# Shaping a nanobody against a DUF1858 protein

Our starting design is a nanobody modelled against a DUF1858 domain-containing protein from Lactobacillales. Its framework and CDR2 lie along a mostly helical patch, while CDR3 reaches across a cluster of hydrophobic side chains. However plausible they look, all the structures and binding effects here are predictions, and none has been measured.

Target sequence: MLDNRINIDQPVYKMIQDHPEILDVLVELGFEPLANPTLLQSVGRVTSLRQGAKIINKPLASIIENLEWNGYQIITNQDLTE

Starting nanobody: QVQLQESGGGLVQPGGSLRLSCAASGRTSSLYVDGWFRQAPGKGREFVASIYQERPKIDYTDSVKGRFTISRDNAKNTMYLQMNNLKPEDTATYYCARIDIIEGGGGVKLEEHWGQGTQVTVSS

Folding the sequences together gives this model.
């Protein structure tokens, strides 16, 4: 089965390693710097999508809605702890 | 403009230690990521470590985990890379970088600033 879960609290670098196809979606959502390997390897390793939404001043709910439209199931770090 | 100056490189035997410093001066953005990259002869620049804000957000490339430690002294506007248990494959020119995060009209704008590099050589 395809794993379509996206943790918005993990580093974006890890997210893209697990879901390489998501890169193009994120670039279209306003995360154009992720297409630069240097920035992906530096900034992407220490920032999450939740933090990125704040940086670009875009509502996290809008980003989540777009990702869900693209077939992803959105989870958080809270969802991984019981 | 931000200027970055690396120091602390040198020649060291395998198993040895070095501490690199990266002093930043000039205009500073309110948001930025600092990092270390390295480049061995004939290879591209390789990510080593990055730090965003004080200590909560740090990552390393796998080959240096457990051996290298990145830190920052905000009062001195200086970033450090403590390198322990050095190996010959760590031989490279080490560059510090600051990635300024700048709000843009249609998205985020990131500006790269680089030091001139400091040589680390690990050899018997």
């Amino acid at each position: 089965m395809l794993d379509n879960r996206i943790n918005i609290d993990q580093p974006v670098y890890k997210m893209i390693q697990d879901h390489p196809e998501i890169l193009d979606v994120l670039v279209e959502l306003g995360f154009e710097p992720l297409a630069n390997p240097t920035l992906l390897q530096s900034v992407g390793r220490v920032t999450s999508l939740r933090q990125g939404a704040k940086i670009i001043n875009k509502p996290l709910a809008s980003i989540i809605e777009n990702l869900e439209w693209n077939g992803y199931q959105i989870i958080t770090n809270q969802d991984l702890t019981e | 403009q931000v200027q970055l100056q690396e120091s602390g490189g040198g020649l060291v035997q395998p198993g040895g230690s070095l501490r690199l410093s990266c002093a930043a001066s000039g205009r500073t953005s309110s948001l930025y990521v600092d990092g270390w990259f390295r480049q061995a002869p004939g290879k591209g620049r390789e990510f080593v470590a990055s730090i965003y804000q004080e200590r909560p957000k740090i990552d390393y490339t796998d080959s240096v985990k457990g051996r290298f430690t990145i830190s920052r002294d905000n009062a001195k506007n200086t970033m450090y890379l403590q390198m322990n248990n050095l190996k010959p494959e760590d031989t490279a020119t080490y560059y510090c970088a600051r990635i300024d995060i700048i709000e843009g009209g249609g998205g985020v704008k990131l500006e790269e600033h680089w030091g001139q590099g400091t040589q680390v050589t690990v050899s018997s």

Numbering is sequential along each chain, without an antibody scheme. Target residues are identified as such, and all others are the nanobody's.

Phe37, Phe47 and Ser50 gather around the target's Ser42, and Asp59 forms a salt bridge with the target's Arg45. In CDR3, Ile99, Ile101, Val108 and Leu110 together cover the target's Pro33, Leu39, Val43, Ile55 and Ile56. Each candidate is built from, and compared with, the best design so far, which we call the parent.

## 1. Positions 52 and 107

We begin with asparagine in place of Tyr52, which rests on the target's Val46, and leucine in place of Gly107, which grazes the target's Gly30 and Ile56. The candidate scores level with the parent, which stays. Asn52 adds a hydrogen bond to the Val46 backbone and Leu107 meets Gly30, but Val108 loses the target's Ile55, so gains and losses may cancel.

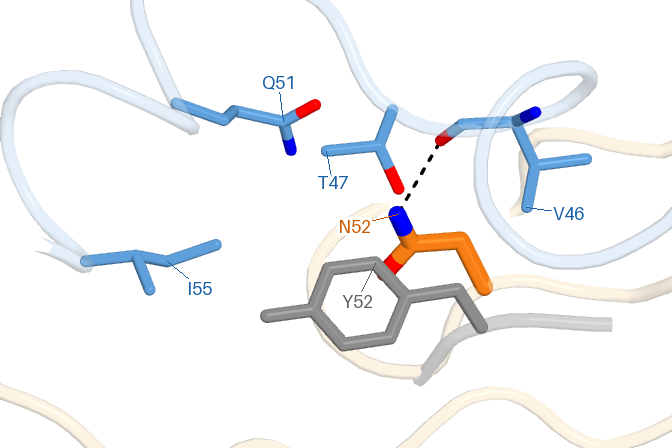
Asparagine in place of Tyr52 near the target's Val46, with the old side chain gray, the new one orange and target residues blue. Throughout, dashed lines are the polar contacts of just the one model drawn; some don't hold up in repeat predictions, and the text doesn't count them.

## 2. Positions 33 and 52

Here threonine goes in place of Val33, which touches the target's Val43 and Val46, and phenylalanine in place of Tyr52, also against Val46. The calculation disfavors the pair. Phe52 keeps its contact, but Thr33 reaches only Val43. A polar hydroxyl may suit this greasy spot poorly.

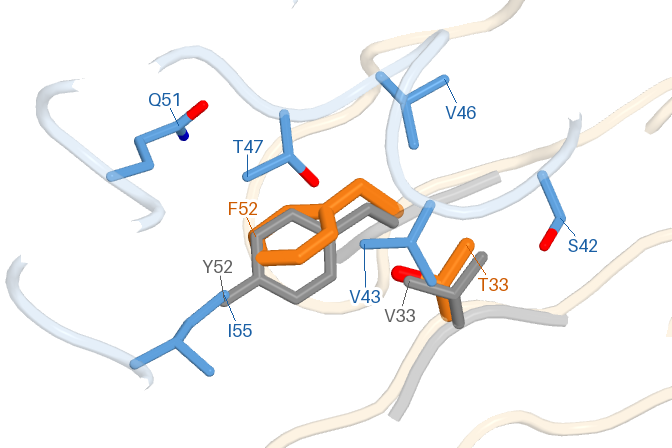
Threonine in place of Val33 and phenylalanine in place of Tyr52, with the target's Val43 and Val46.

## 3. Positions 50 and 110

Now we put tyrosine in place of both Ser50, which hydrogen-bonds to the backbone of the target's Ser42, and Leu110, which covers the target's Pro33 and Leu39. This scores far below the parent. The model cannot place the nanobody reliably, so we have no contacts to read, though either ring could crowd the interface.

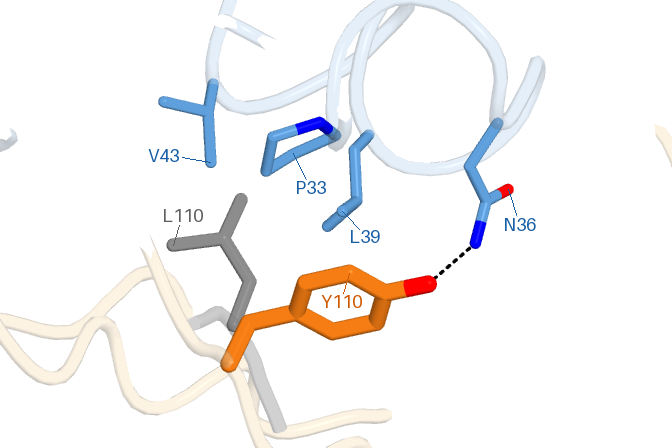
Tyrosine in place of Leu110, with the target's Pro33 and Leu39.

## 4. Positions 99 and 101

Next come leucine in place of Ile99, which lies against the target's Leu39 and Val43, and serine in place of Ile101, against the target's Ile55. The result is disfavored, and its pose is uncertain. Reshaping one hydrophobic side chain while shrinking another may weaken CDR3's predicted grip.

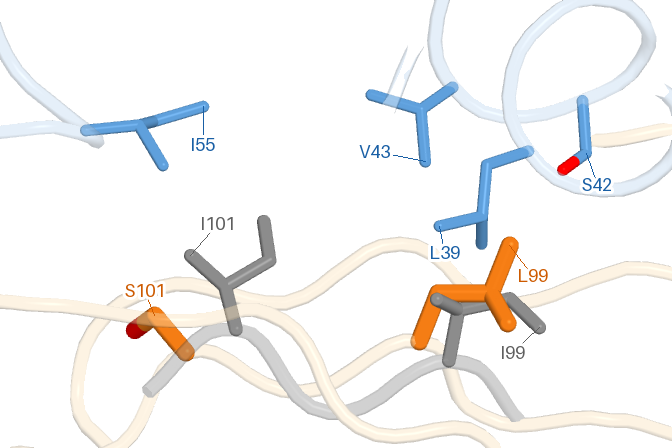
Leucine in place of Ile99 and serine in place of Ile101, with the target's Leu39, Val43 and Ile55.

## 5. Positions 107 and 110

Take tyrosine in place of Gly107, skimming the target's Gly30 and Ile56, and phenylalanine in place of Leu110, over the target's Pro33 and Leu39. The calculation has no real preference. Tyr107 finds no lasting partner. Phe110 additionally reaches the target's Val43, but Phe37 and Phe47 each lose a contact, perhaps offsetting that gain.

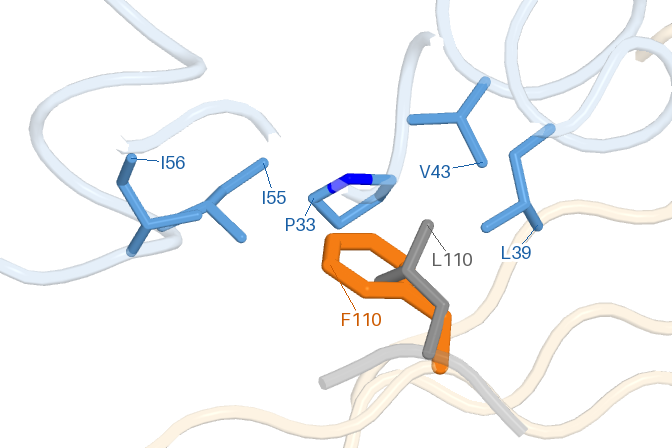
Phenylalanine in place of Leu110, with the target's Pro33, Leu39 and Val43.

## 6. Positions 33 and 106

This candidate has leucine in place of Val33, beside the target's Val43 and Val46, and tyrosine in place of Gly106, which has no stable contact. It scores below the parent. Tyr106 engages nothing steadily, Leu33 trades Val43 for the target's Ser42, and Ser50 loses its hydrogen bond there. The longer leucine may push its neighbor aside.

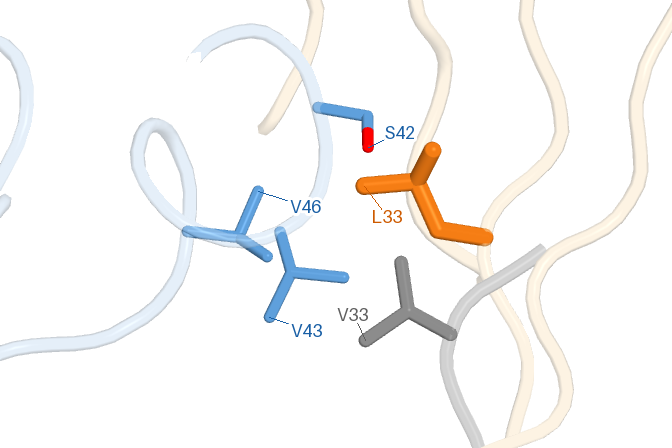
Leucine in place of Val33, with the target's Ser42, Val43 and Val46.

## 7. Positions 52 and 110

Consider glutamine in place of Tyr52, on the target's Val46, with tyrosine in place of Leu110, on the target's Pro33 and Leu39. The score is essentially unchanged. Those contacts survive, and Tyr110 hydrogen-bonds to the target's Asn36, while Phe47 loses the target's Ser42. Since Tyr110 is tolerated here, Tyr50 becomes the likelier problem in candidate 3.

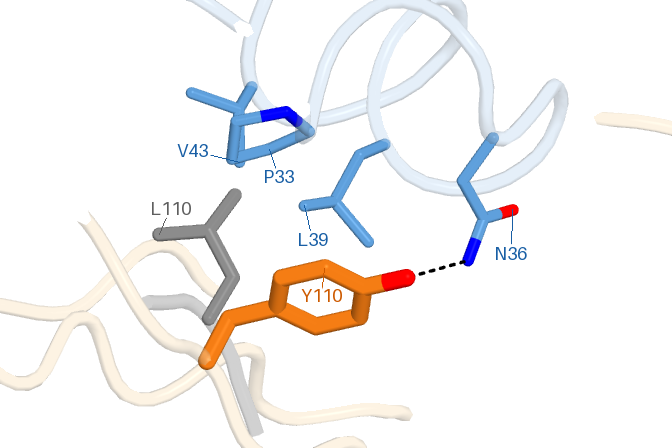
Tyrosine in place of Leu110, with the target's Pro33, Asn36 and Leu39.

## 8. Positions 52 and 57

We try methionine in place of Tyr52 and alanine in place of Lys57, where both old residues touch the target's Val46. Candidate and parent score about alike, and the parent stays. Both new side chains still reach Val46, suggesting that this contact needs neither a ring nor a long lysine.

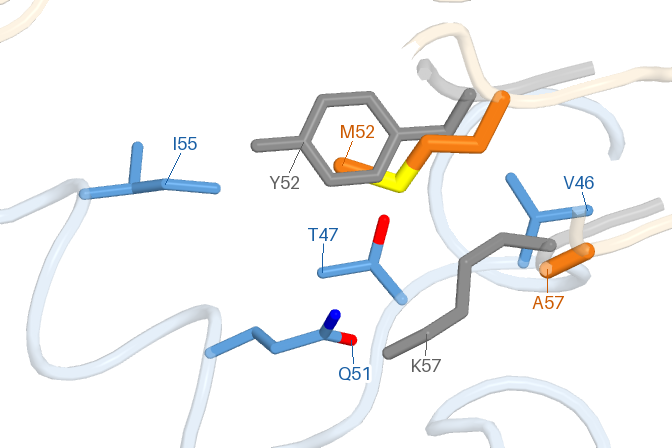
Methionine in place of Tyr52 and alanine in place of Lys57, with the target's Val46.

## 9. Positions 57 and 108

Alanine in place of Lys57, next to the target's Val46, now accompanies threonine in place of Val108, which touches the target's Pro33, Ile55 and Ile56. The calculation favors this candidate, and it becomes the parent. Ala57 keeps Val46. Thr108 retains only Ile55, but hydrogen-bonds to its backbone, which valine's side chain cannot do. That bond is a plausible source of the gain, although neither mutation is tested alone.

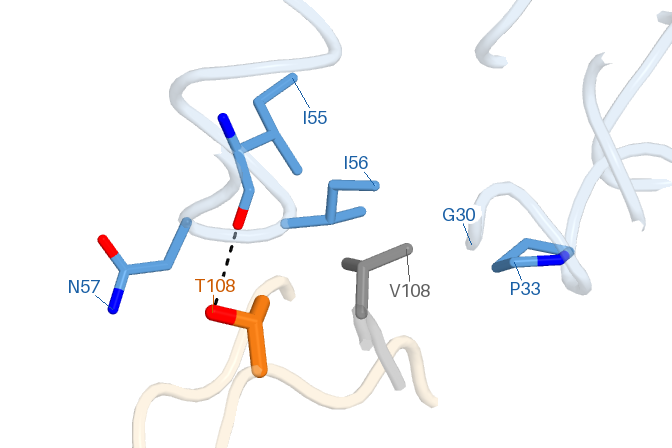
Threonine in place of Val108, with the target's Pro33, Ile55 and Ile56.

## 10. Positions 50 and 58

Here we have arginine in place of Ser50, the hydrogen-bond partner of the target's Ser42, and serine in place of Ile58, which brushes the target's Val46. The pair is strongly disfavored, and no dependable pose emerges. Arginine probably lacks room, and would bring positive charge near the target's Arg45.

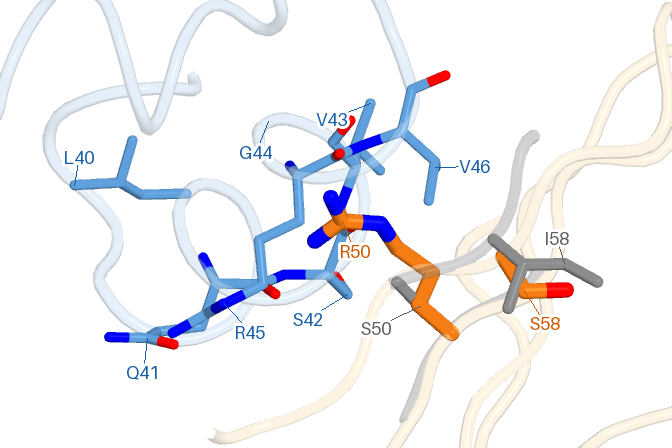
Arginine in place of Ser50 and serine in place of Ile58, laid onto the parent's pose by the target's Ser42, Arg45 and Val46.

## 11. Positions 58 and 103

Now threonine goes in place of Ile58, at the fringe of the target's Val46, and lysine in place of Glu103, which has no regular partner. This scores above the parent, and both mutations carry forward. Thr58 remains peripheral, while Lys103 leans on the target's Ile55 and hydrogen-bonds to the target's Asn57. Removing a negative charge could matter too, but the new contacts make lysine's long chain and terminal amine a reasonable explanation.

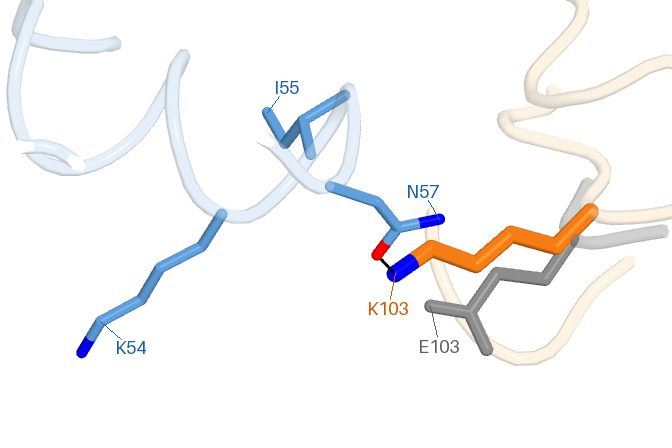
Lysine in place of Glu103, with the target's Lys54, Ile55 and Asn57.

## 12. Positions 29 and 55

Next are alanine in place of Ser29 and threonine in place of Arg55, where neither old residue holds a steady contact. The candidate is favored and takes over as parent. Ala29 stays clear, and Thr55 only grazes the target's Gln51, so the contacts do not explain the gain.

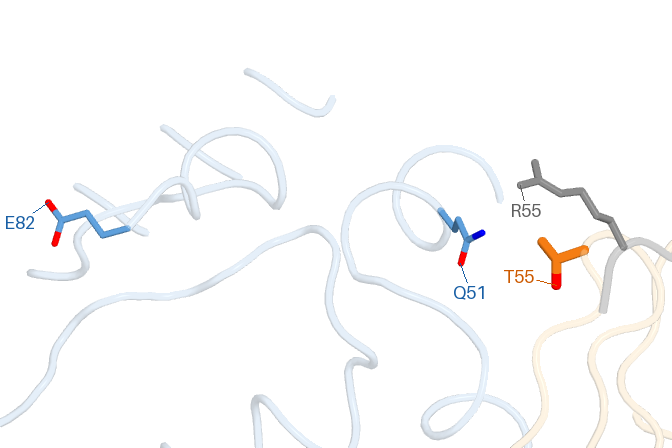
Threonine in place of Arg55, with the target's Gln51 and Glu82.

## 13. Positions 55 and 59

We put asparagine in place of Thr55, lightly touching the target's Gln51, and glutamine in place of Asp59, the salt-bridge partner of the target's Arg45. The score falls far below the parent's, and the placement becomes unreliable. Neutral glutamine cannot form a salt bridge, which seems the likelier cause.

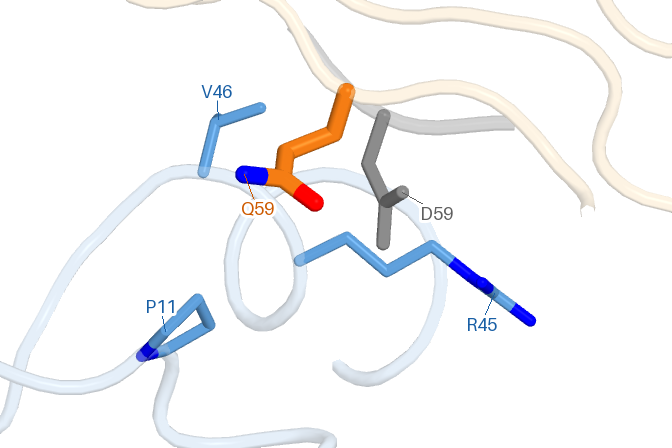
Glutamine in place of Asp59, with the target's Arg45.

## 14. Positions 50 and 57

This candidate carries tyrosine in place of Ser50, bonded to the target's Ser42, and isoleucine in place of Ala57, against the target's Val46. The calculation strongly disfavors it and settles on no trustworthy pose. Position 57 once held a long lysine, so crowding at 50 is the stronger suspect.

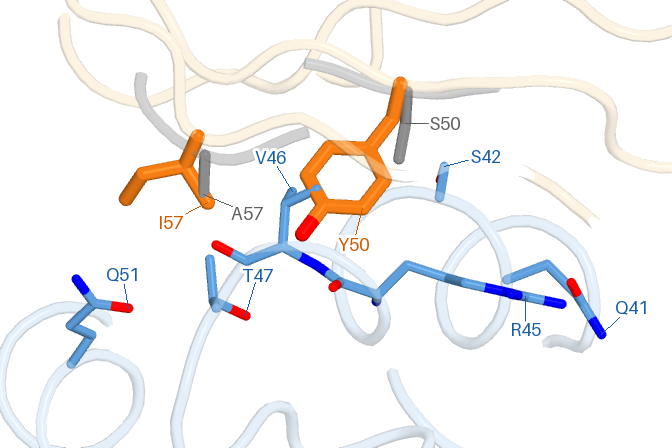
Tyrosine in place of Ser50 and isoleucine in place of Ala57, laid onto the parent's pose by the target's Ser42 and Val46.

## 15. Positions 99 and 108

Take leucine in place of Ile99, on the target's Leu39 and Val43, and phenylalanine in place of Thr108, bonded to the backbone of the target's Ile55. This scores far below the parent. Leu99 keeps its partners, and Phe108 spreads over the target's Phe31, Pro33, Ile55 and Ile56. But Thr108's hydrogen bond disappears, as do Glu112's to the target's Asn36 and one that Lys103 makes in the parent to the backbone of the target's Lys54. Broader hydrophobic contact apparently cannot repay those losses.

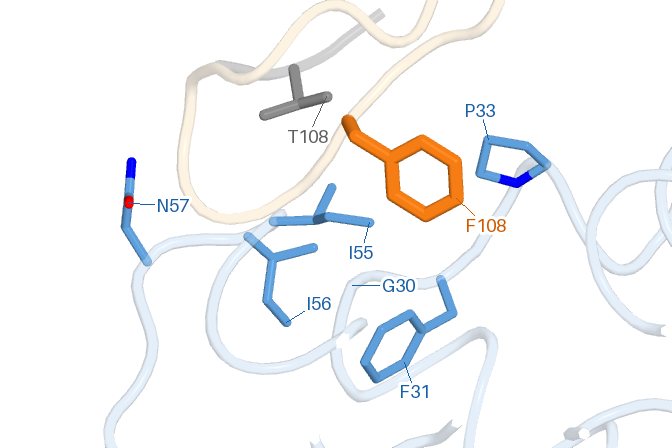
Phenylalanine in place of Thr108, with the target's Phe31, Pro33, Ile55 and Ile56.

## 16. Positions 50 and 57

Tyrosine in place of Ser50, at the target's Ser42, is paired with glutamine in place of Ala57, at the target's Val46. The candidate is heavily disfavored, with its position unresolved. Tyr50 has now fared badly with three different partner mutations, which suggests there is too little space for it.

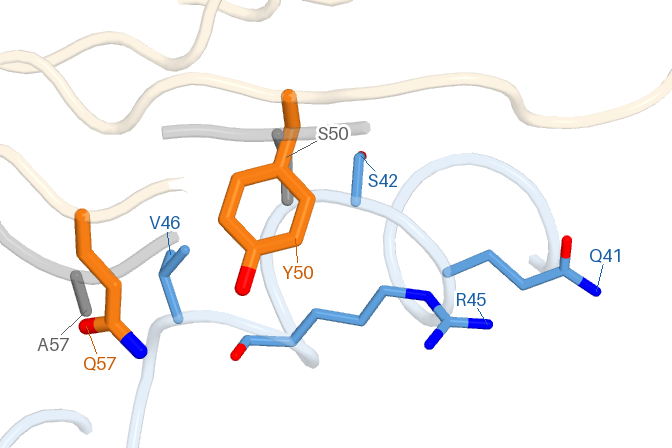
Tyrosine in place of Ser50 and glutamine in place of Ala57, with the target's Ser42 and Val46.

## 17. Positions 52 and 99

Consider tryptophan in place of Tyr52, which in this parent touches the target's Val46 and Thr47, and methionine in place of Ile99, on the target's Leu39 and Val43. The pair scores far below the parent. Both keep their contacts, and Met99 adds the target's Thr38 and Ser42, while Ala57 loses Val46. That hardly explains so large a drop, though a bulky ring or a more flexible chain might fit poorly.

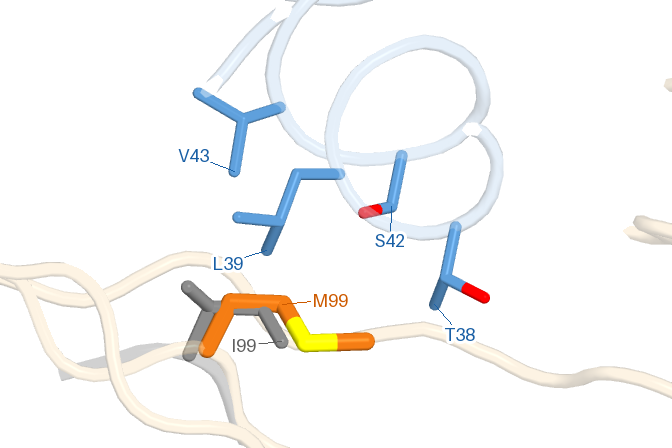
Methionine in place of Ile99, with the target's Thr38, Leu39, Ser42 and Val43.

## 18. Positions 103 and 110

Here tyrosine goes in place of Lys103, which engages the target's Lys54 backbone and Ile55, and phenylalanine in place of Leu110, over the target's Pro33 and Leu39. The calculation disfavors this candidate. Tyr103 keeps Ile55 but loses the hydrogen bond. Phe110 adds the target's Val43 and Ile55, while Phe37 and Phe47 again shed contacts. Because Phe110 is tolerated in candidate 5, losing lysine is the likelier cost.

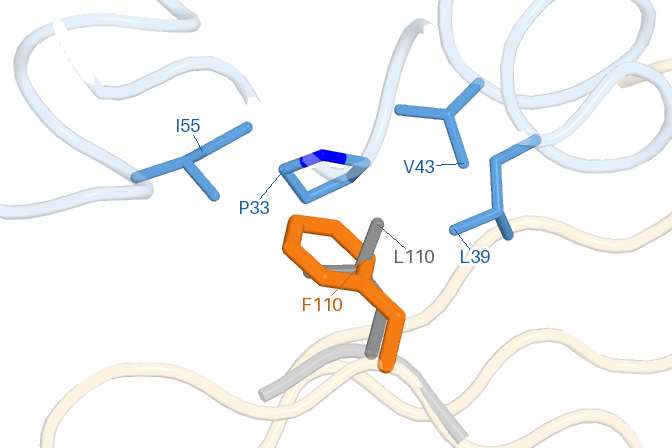
Phenylalanine in place of Leu110, with the target's Pro33, Leu39, Val43 and Ile55.

## What this target asks of a binder

The best design is candidate 12, which scores far above the start and has a confidently predicted interface. It carries Ala29, Thr55, Ala57, Thr58, Lys103 and Thr108.

Final nanobody: QVQLQESGGGLVQPGGSLRLSCAASGRTASLYVDGWFRQAPGKGREFVASIYQETPATDYTDSVKGRFTISRDNAKNTMYLQMNNLKPEDTATYYCARIDIIKGGGGTKLEEHWGQGTQVTVSS

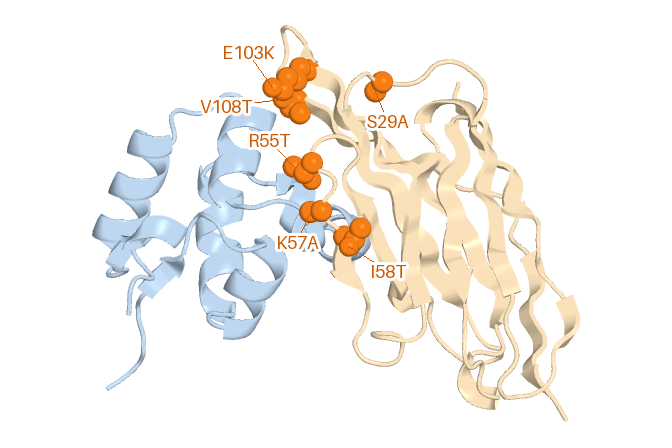
The final complex, with the target pale blue, the nanobody pale orange and side chains that differ from the start as orange spheres.

Since mutations come in pairs, our lessons about single positions remain inferences. Along the target's stretch from Thr38 to Val46, the predictions favor a close fit: small Ser50 bonded to the Ser42 backbone, acidic Asp59 facing Arg45, and compact, hydrophobic Val33 and Ile99 against Val43. The aromatic Phe37, Phe47 and Trp114 and the backbone of Tyr60, never varied here, complete that surface.

Around the target's Ile55, they favor hydrophobic Ile101 together with side chains that donate hydrogen bonds to the target's backbone, Lys103 and Thr108. Leu110 covers the target's Pro33 and Leu39, and Glu112 bonds to the target's Asn36. Position 110 tolerates rings, and position 52 several side chains, without clear benefit.

The predictions argue against bulk at 50, losing the charge at 59, reshaping 33 or 99, and trading the hydrogen bonds at 103 and 108 for larger rings that merely touch the surface.